# Fitting a minibinder to a helical face of lysozyme

How can a small protein cover a patch of oily side chains while also satisfying the polar groups around it? This site on a lysozyme poses that problem: leucines and alanines line its helices, with lysines, asparagines and exposed backbone close by.

Target sequence: MANFDKSFERMFTNEGGFQNDPNDRGNWTSGVVGEGELKGTKMGISAMSYPNLDIANLTKGQVKTIYRTDWWDKHDIGSFPDVITYQLFDAAINHGFRRSVKMLQNAAGCKADGYVGPLTRIAVNDMDENDLLLNFLAERLVFMTHVPTWNLYGKGWAMRIAHNLKYGALDNDS

Starting binder: QEEKLTREEALEEADKLFDELMKKISQFSDGGPSGASSEEEDEELASLVMKYIEYFAKVYRRMR

All structures here are computed, and every outcome reflects a prediction model's judgment of the interface rather than a measurement.

The binder has 64 residues, so any higher residue number belongs to the target. It begins with two helices against the site and a connecting loop near the target's N151 and K155. Each round mutates the incumbent, the best design so far.

## Round 1: L to M at position 21, G to L at position 32, A to V at position 57

What comes of changing both helices and the loop at once?

The predicted effect is strongly negative. L21 rests on A162, A57 rests on L134, and G32 has no lasting partner, but the variant cannot be placed reliably. Valine may crowd the second helix, or the loop may need glycine's flexibility; the causes cannot be separated.

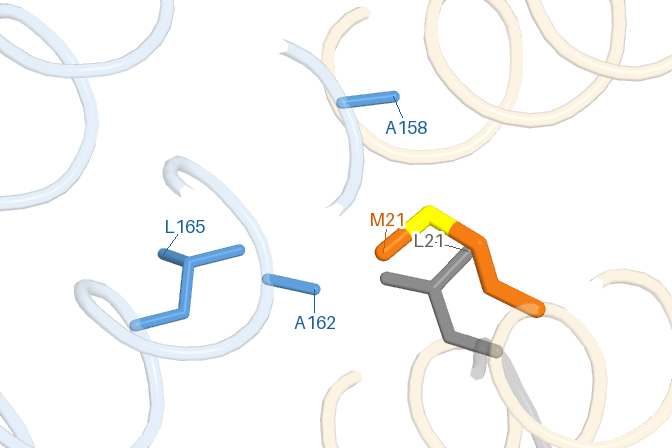
L to M at position 21 near A158, A162 and L165, with the old side chain gray, the new one orange and target residues blue. In every panel, a dashed line is a polar contact in that particular model; the text follows the consensus of the predictions, so the two can differ.

## Round 2: I to Q at position 25, S to H at position 37, Y to F at position 60

How does the binder respond to an amide, an imidazole and a tyrosine stripped of its hydroxyl?

It ranks far worse, with no dependable docking. In the incumbent, I25 covers A158 and M159, S37 hydrogen-bonds to N151, and Y60 bonds to the backbone of L165 and A169. Polar glutamine on a greasy patch is one plausible cost, and the missing hydroxyl another.

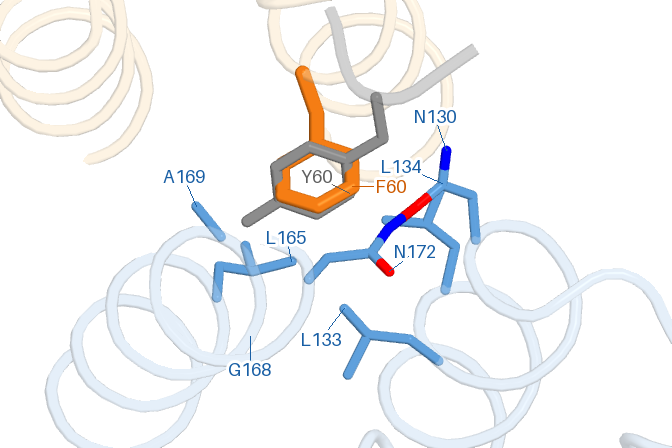
Y to F at position 60, with L133, L134, L165 and A169.

## Round 3: D to E at position 15, S to L at position 37

What do a longer acid and an oilier loop do?

The modelled interface improves, and both mutations are carried forward. E15 keeps the salt bridge to K166. L37 gives up serine's side-chain hydrogen bond to N151, but keeps the backbone-to-backbone one and packs against that residue. The added packing may help, though neither mutation is tested alone.

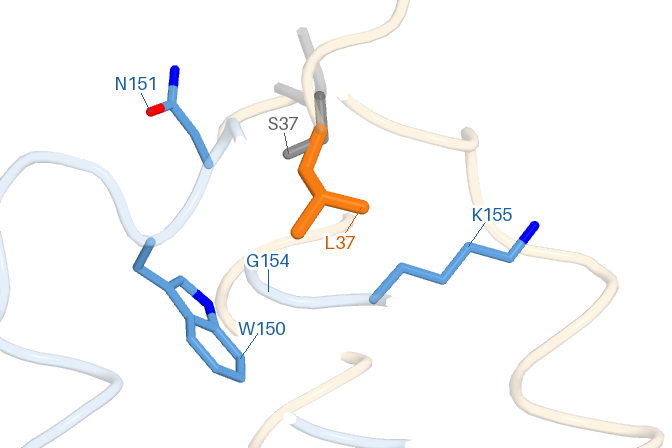
S to L at position 37, with W150, N151, G154 and K155.

## Round 4: G to E at position 31, Y to Q at position 60

How do a new loop charge and an amide in place of a ring fare?

Together they are predicted to diminish binding sharply, and the binder's position becomes uncertain. G31 only grazes L152, whereas Y60 lies across N130, L133, L134 and A169. Glutamine can form hydrogen bonds but lacks a broad, flat face, which may matter here.

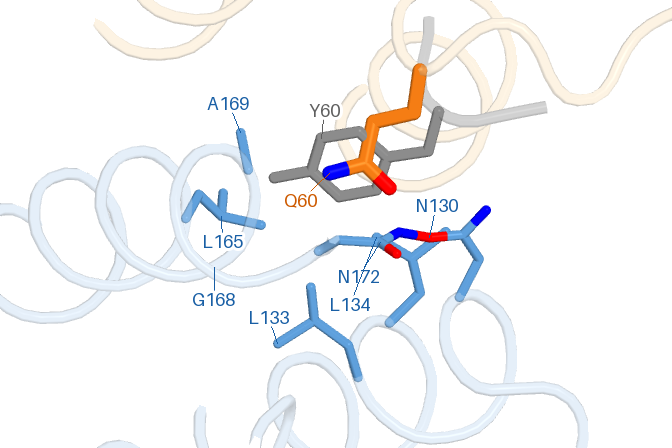
Y to Q at position 60, with N130, L133, L134 and A169.

## Round 5: A to V at position 46

Does a slightly larger side chain in the second helix matter?

The ranking is essentially unchanged, so the incumbent stays. Valine, like alanine, merely brushes L141, T145 and W150. Nearby contacts rearrange, but the extra carbon finds no substantial packing of its own.

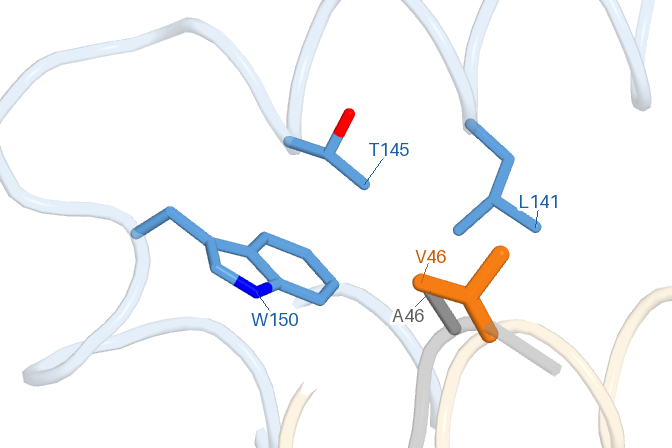
A to V at position 46, with L141, T145 and W150.

## Round 6: L to Y at position 11

What happens when an aromatic ring replaces this leucine in the first helix?

The modelled interface deteriorates severely. L11 nestles against A169 and L170, while the tyrosine variant has no convincing placement. Because this mutation comes alone, the loss belongs to it: a long, rigid ring with a polar tip probably suits this nonpolar spot poorly.

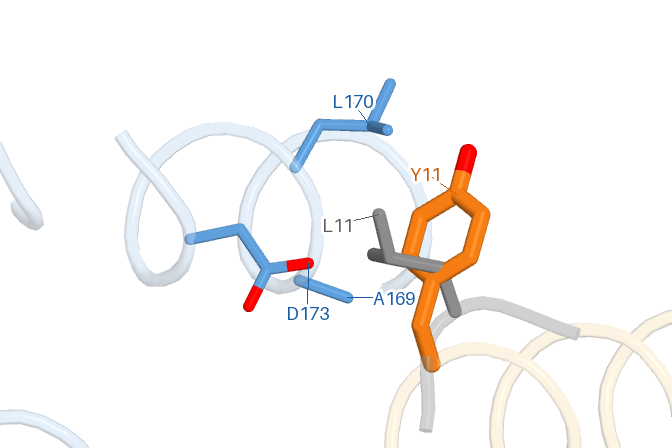
L to Y at position 11, with A169, L170 and D173.

## Round 7: D to R at position 42, Y to Q at position 60

What does glutamine do in the company of a charge reversal?

The pair ranks far worse, leaving the docking unresolved. D42 packs against W150 and N151, where arginine could be too bulky. Yet Q60 also appears in the large loss of round 4, which casts suspicion on removing the ring and leaves arginine's effect unknown.

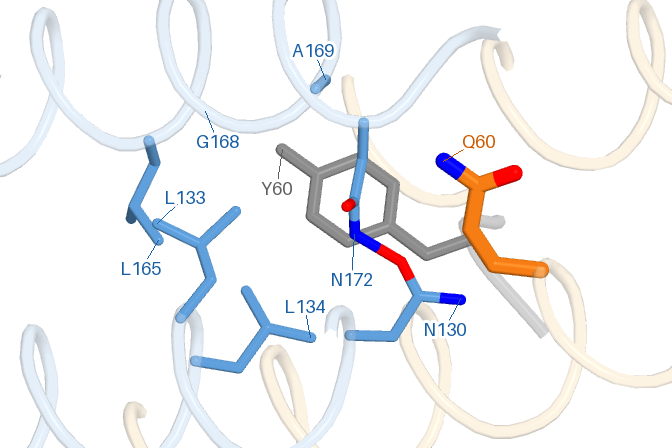
Y to Q at position 60, with L133, L134, L165 and A169.

## Round 8: F to S at position 18, S to W at position 29, M to L at position 63

What if the first helix loses a ring and the loop gains one?

The predicted effect is heavily negative, and the binder shifts. F18 spans A162, H163 and K166; S18 meets M159 instead. W29 reaches H146, L63 loses methionine's faint touch on N172, and hydrogen bonds from R7, D42 and Y60 disappear. Phenylalanine may help hold the helix in register.

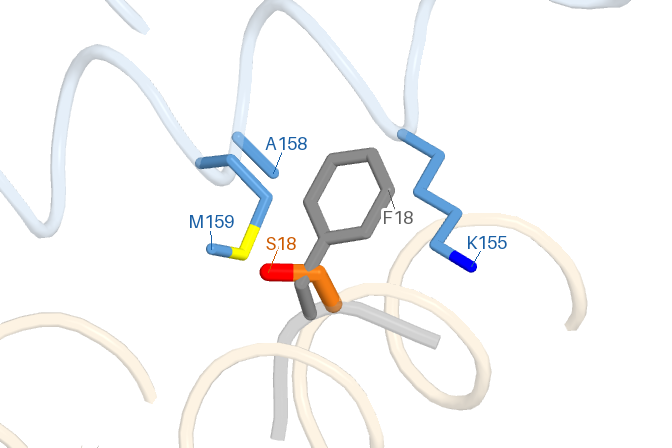
F to S at position 18 near K155, A158 and M159, with the old binder laid onto the new pose.

## Round 9: D to S at position 42

How does a small, neutral residue compare with the acid?

This mutation is predicted to boost binding and joins the incumbent. S42 keeps the backbone hydrogen bond to W150 but sheds aspartate's packing on W150 and N151. The contacts alone do not explain the gain; perhaps serine avoids the cost of partly burying a charge.

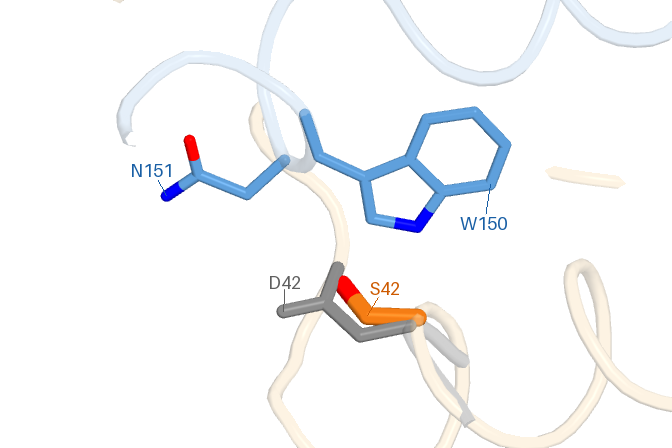
D to S at position 42, with W150 and N151.

## Round 10: L to I at position 21, S to A at position 42

How much do two conservative swaps change?

The variant ranks much worse. A42 retains the bond to W150 and adds packing on N151, but I21 only skims A158 and A162, where leucine sits against A162. Along the same helix, F18 leaves K166 and R7 loses its bond to L170. Isoleucine's branching may unsettle that helix, although the lost serine hydroxyl could also contribute.

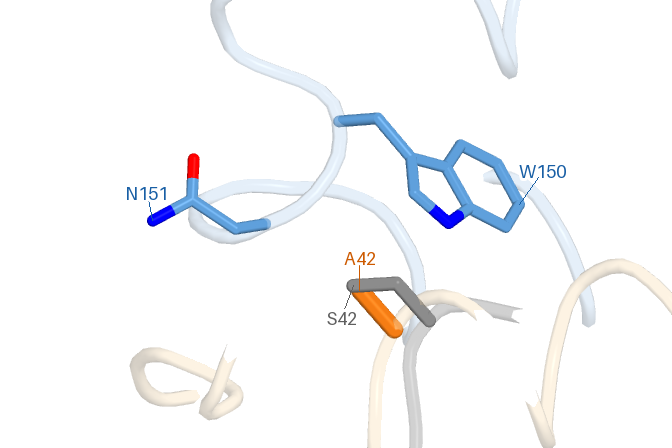
S to A at position 42, with W150 and N151.

## Round 11: F to Y at position 28, F to K at position 56

What follows when two phenylalanines turn more polar?

The modelled interface deteriorates badly, and no trustworthy arrangement emerges. F28 bonds to K155 through its backbone, which tyrosine could also do. F56 packs on L165, so a charge against that leucine seems the likelier problem.

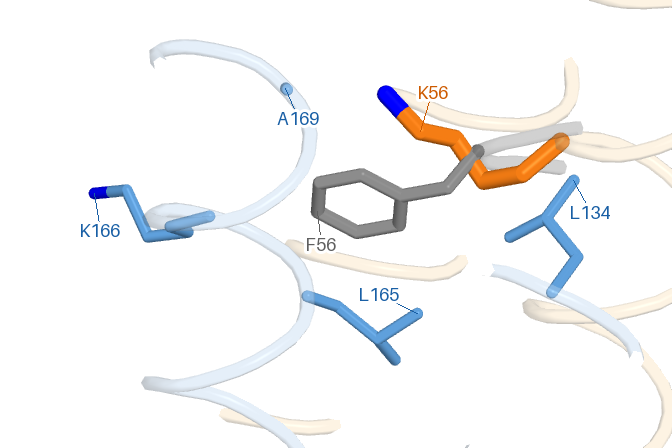
F to K at position 56, with L134, L165, K166 and A169.

## Round 12: A to L at position 14, A to V at position 36, R to Q at position 64

What is the effect of enlarging two alanines and neutralizing the last side chain?

The predicted effect is positive, and all three mutations are kept. V36 extends alanine's packing on N151 to L152. L14 still only grazes A169, and position 64 remains without a stable partner. Elsewhere, F56 picks up L134 as A57 releases it. Wider loop coverage is a reasonable explanation, but is not isolated.

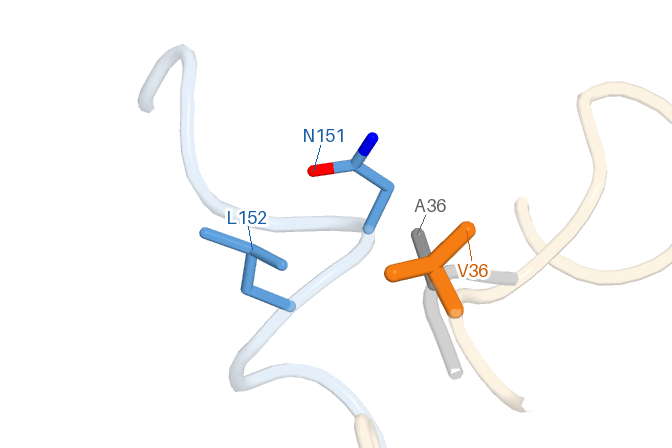
A to V at position 36, with N151 and L152.

## Round 13: L to S at position 14, V to S at position 36

How does serine perform at these same two positions?

The design ranks worse. Both serines keep their predecessors' neighbors, but M22 loses H163 and F56 loses L134, despite gains by L11 and Y60. Nonpolar bulk may matter at one or both positions, or serine may weaken the first helix.

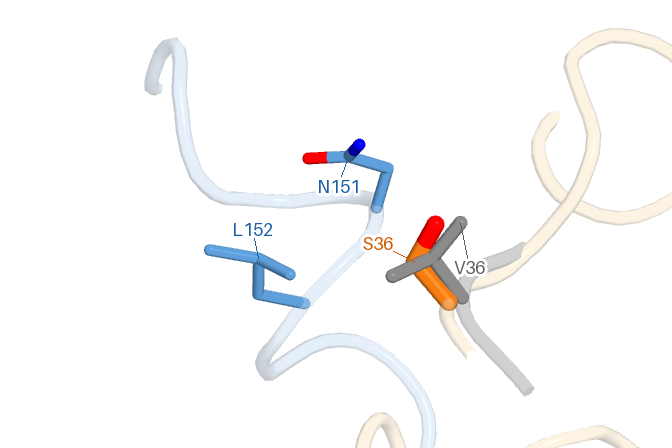
V to S at position 36, with N151 and L152.

## Round 14: R to G at position 7, F to Y at position 18, V to I at position 36

What results from removing an arginine while slightly enlarging two other residues?

The predicted effect is neutral, and the incumbent stands. Y18 and I36 keep the same partners. G7 forfeits arginine's hydrogen bonds to L170 and N172, and E15 loses its salt bridge, while L11 and L14 gain packing. Those polar links seem dispensable, unless the gains mask their loss.

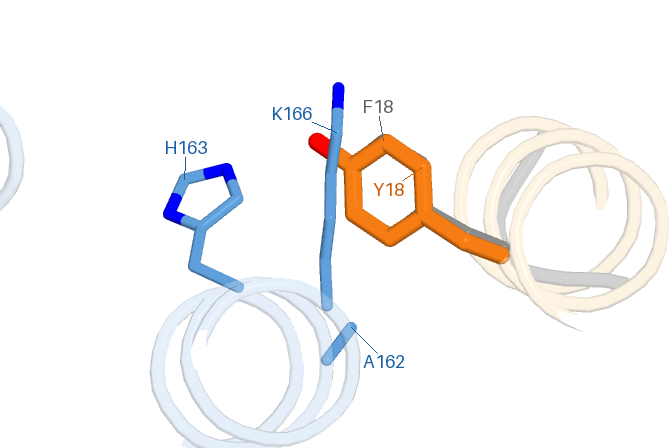
F to Y at position 18, with A162, H163 and K166.

## Round 15: L to I at position 11, I to P at position 25, F to L at position 56

What does a proline bring, alongside two nonpolar swaps?

The trio is predicted to diminish binding greatly, with no settled position on the target. All three original residues pack: L11 on A169, I25 on A158 and M159, and F56 on L134 and L165. Proline lacks the backbone hydrogen that a helix needs, making it a natural suspect.

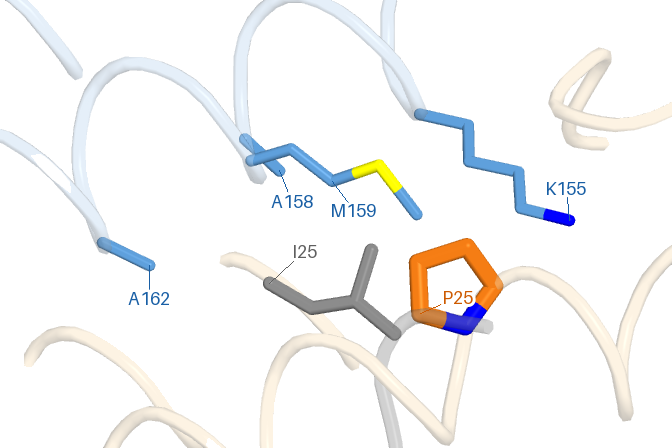
I to P at position 25 near A158 and M159, with the variant laid onto the earlier design's pose.

## Round 16: L to Y at position 21, L to F at position 37, Y to F at position 60

How does a more aromatic binder compare?

It ranks far worse. Y21 adds a hydrogen bond to A158's backbone, F37 reaches K155, and F60 adds L133 and A169 to tyrosine's partners. New salt bridges form too, while I53 loses A138. The contacts do not account for the drop, a reminder that more of them need not mean a better fit.

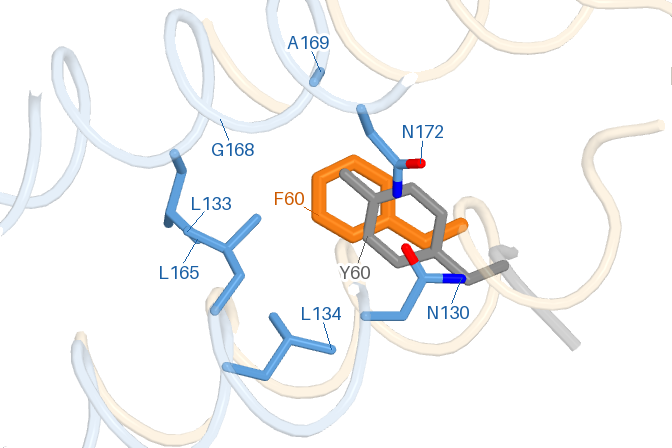
Y to F at position 60, with N130, L133, L134 and A169.

## Round 17: E to M at position 15

Does the charge at this position matter?

The modelled interface holds level, so E15 stays. Methionine trades the salt bridge for packing on K166, and L14 settles against A169. Lysine's long hydrocarbon stem apparently offers an alternative to its charged tip.

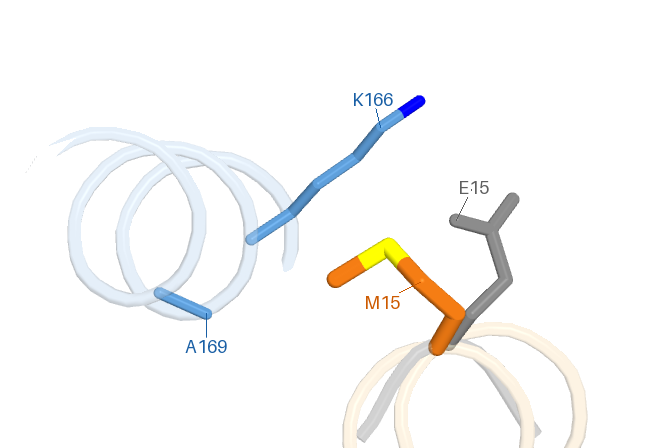
E to M at position 15, with K166 and A169.

## What does this target want from a binder?

The best design comes from round 12 and carries L14, E15, V36, L37, S42 and Q64. It ranks far better than the start, with a confidently predicted interface.

Final binder: QEEKLTREEALEELEKLFDELMKKISQFSDGGPSGVLSEEESEELASLVMKYIEYFAKVYRRMQ

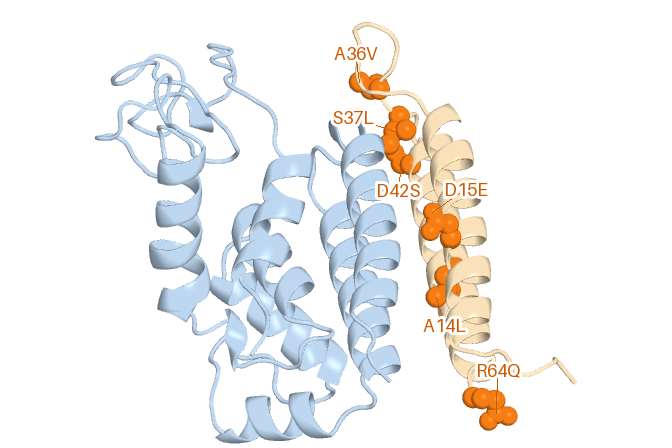
The final complex, with the target pale blue, the binder pale orange and side chains that differ from the start as orange spheres.

The predictions favor a largely nonpolar face on both helices. On the first, L11 meets A169, while F18, L21, M22 and I25 cover the stretch from A158 to K166. On the second, L45, V49, M50, I53, F56 and Y60 run from W150 across L141 to L134. The better-ranked designs keep leucine at 11 and 21, rings at 18 and 56, and tyrosine at 60, though most of these are probed only in combination.

Around the loop, the predictions favor backbone hydrogen bonds to W150, N151 and K155, medium-sized nonpolar residues at 36 and 37, and serine over aspartate at 42. Position 15 accepts glutamate or methionine, and 46 alanine or valine.

The clearest thing to avoid is tyrosine at 11. More tentatively, the predictions disfavor proline in the first helix, and polar or charged replacements for the side chains that cover the target's oily surface.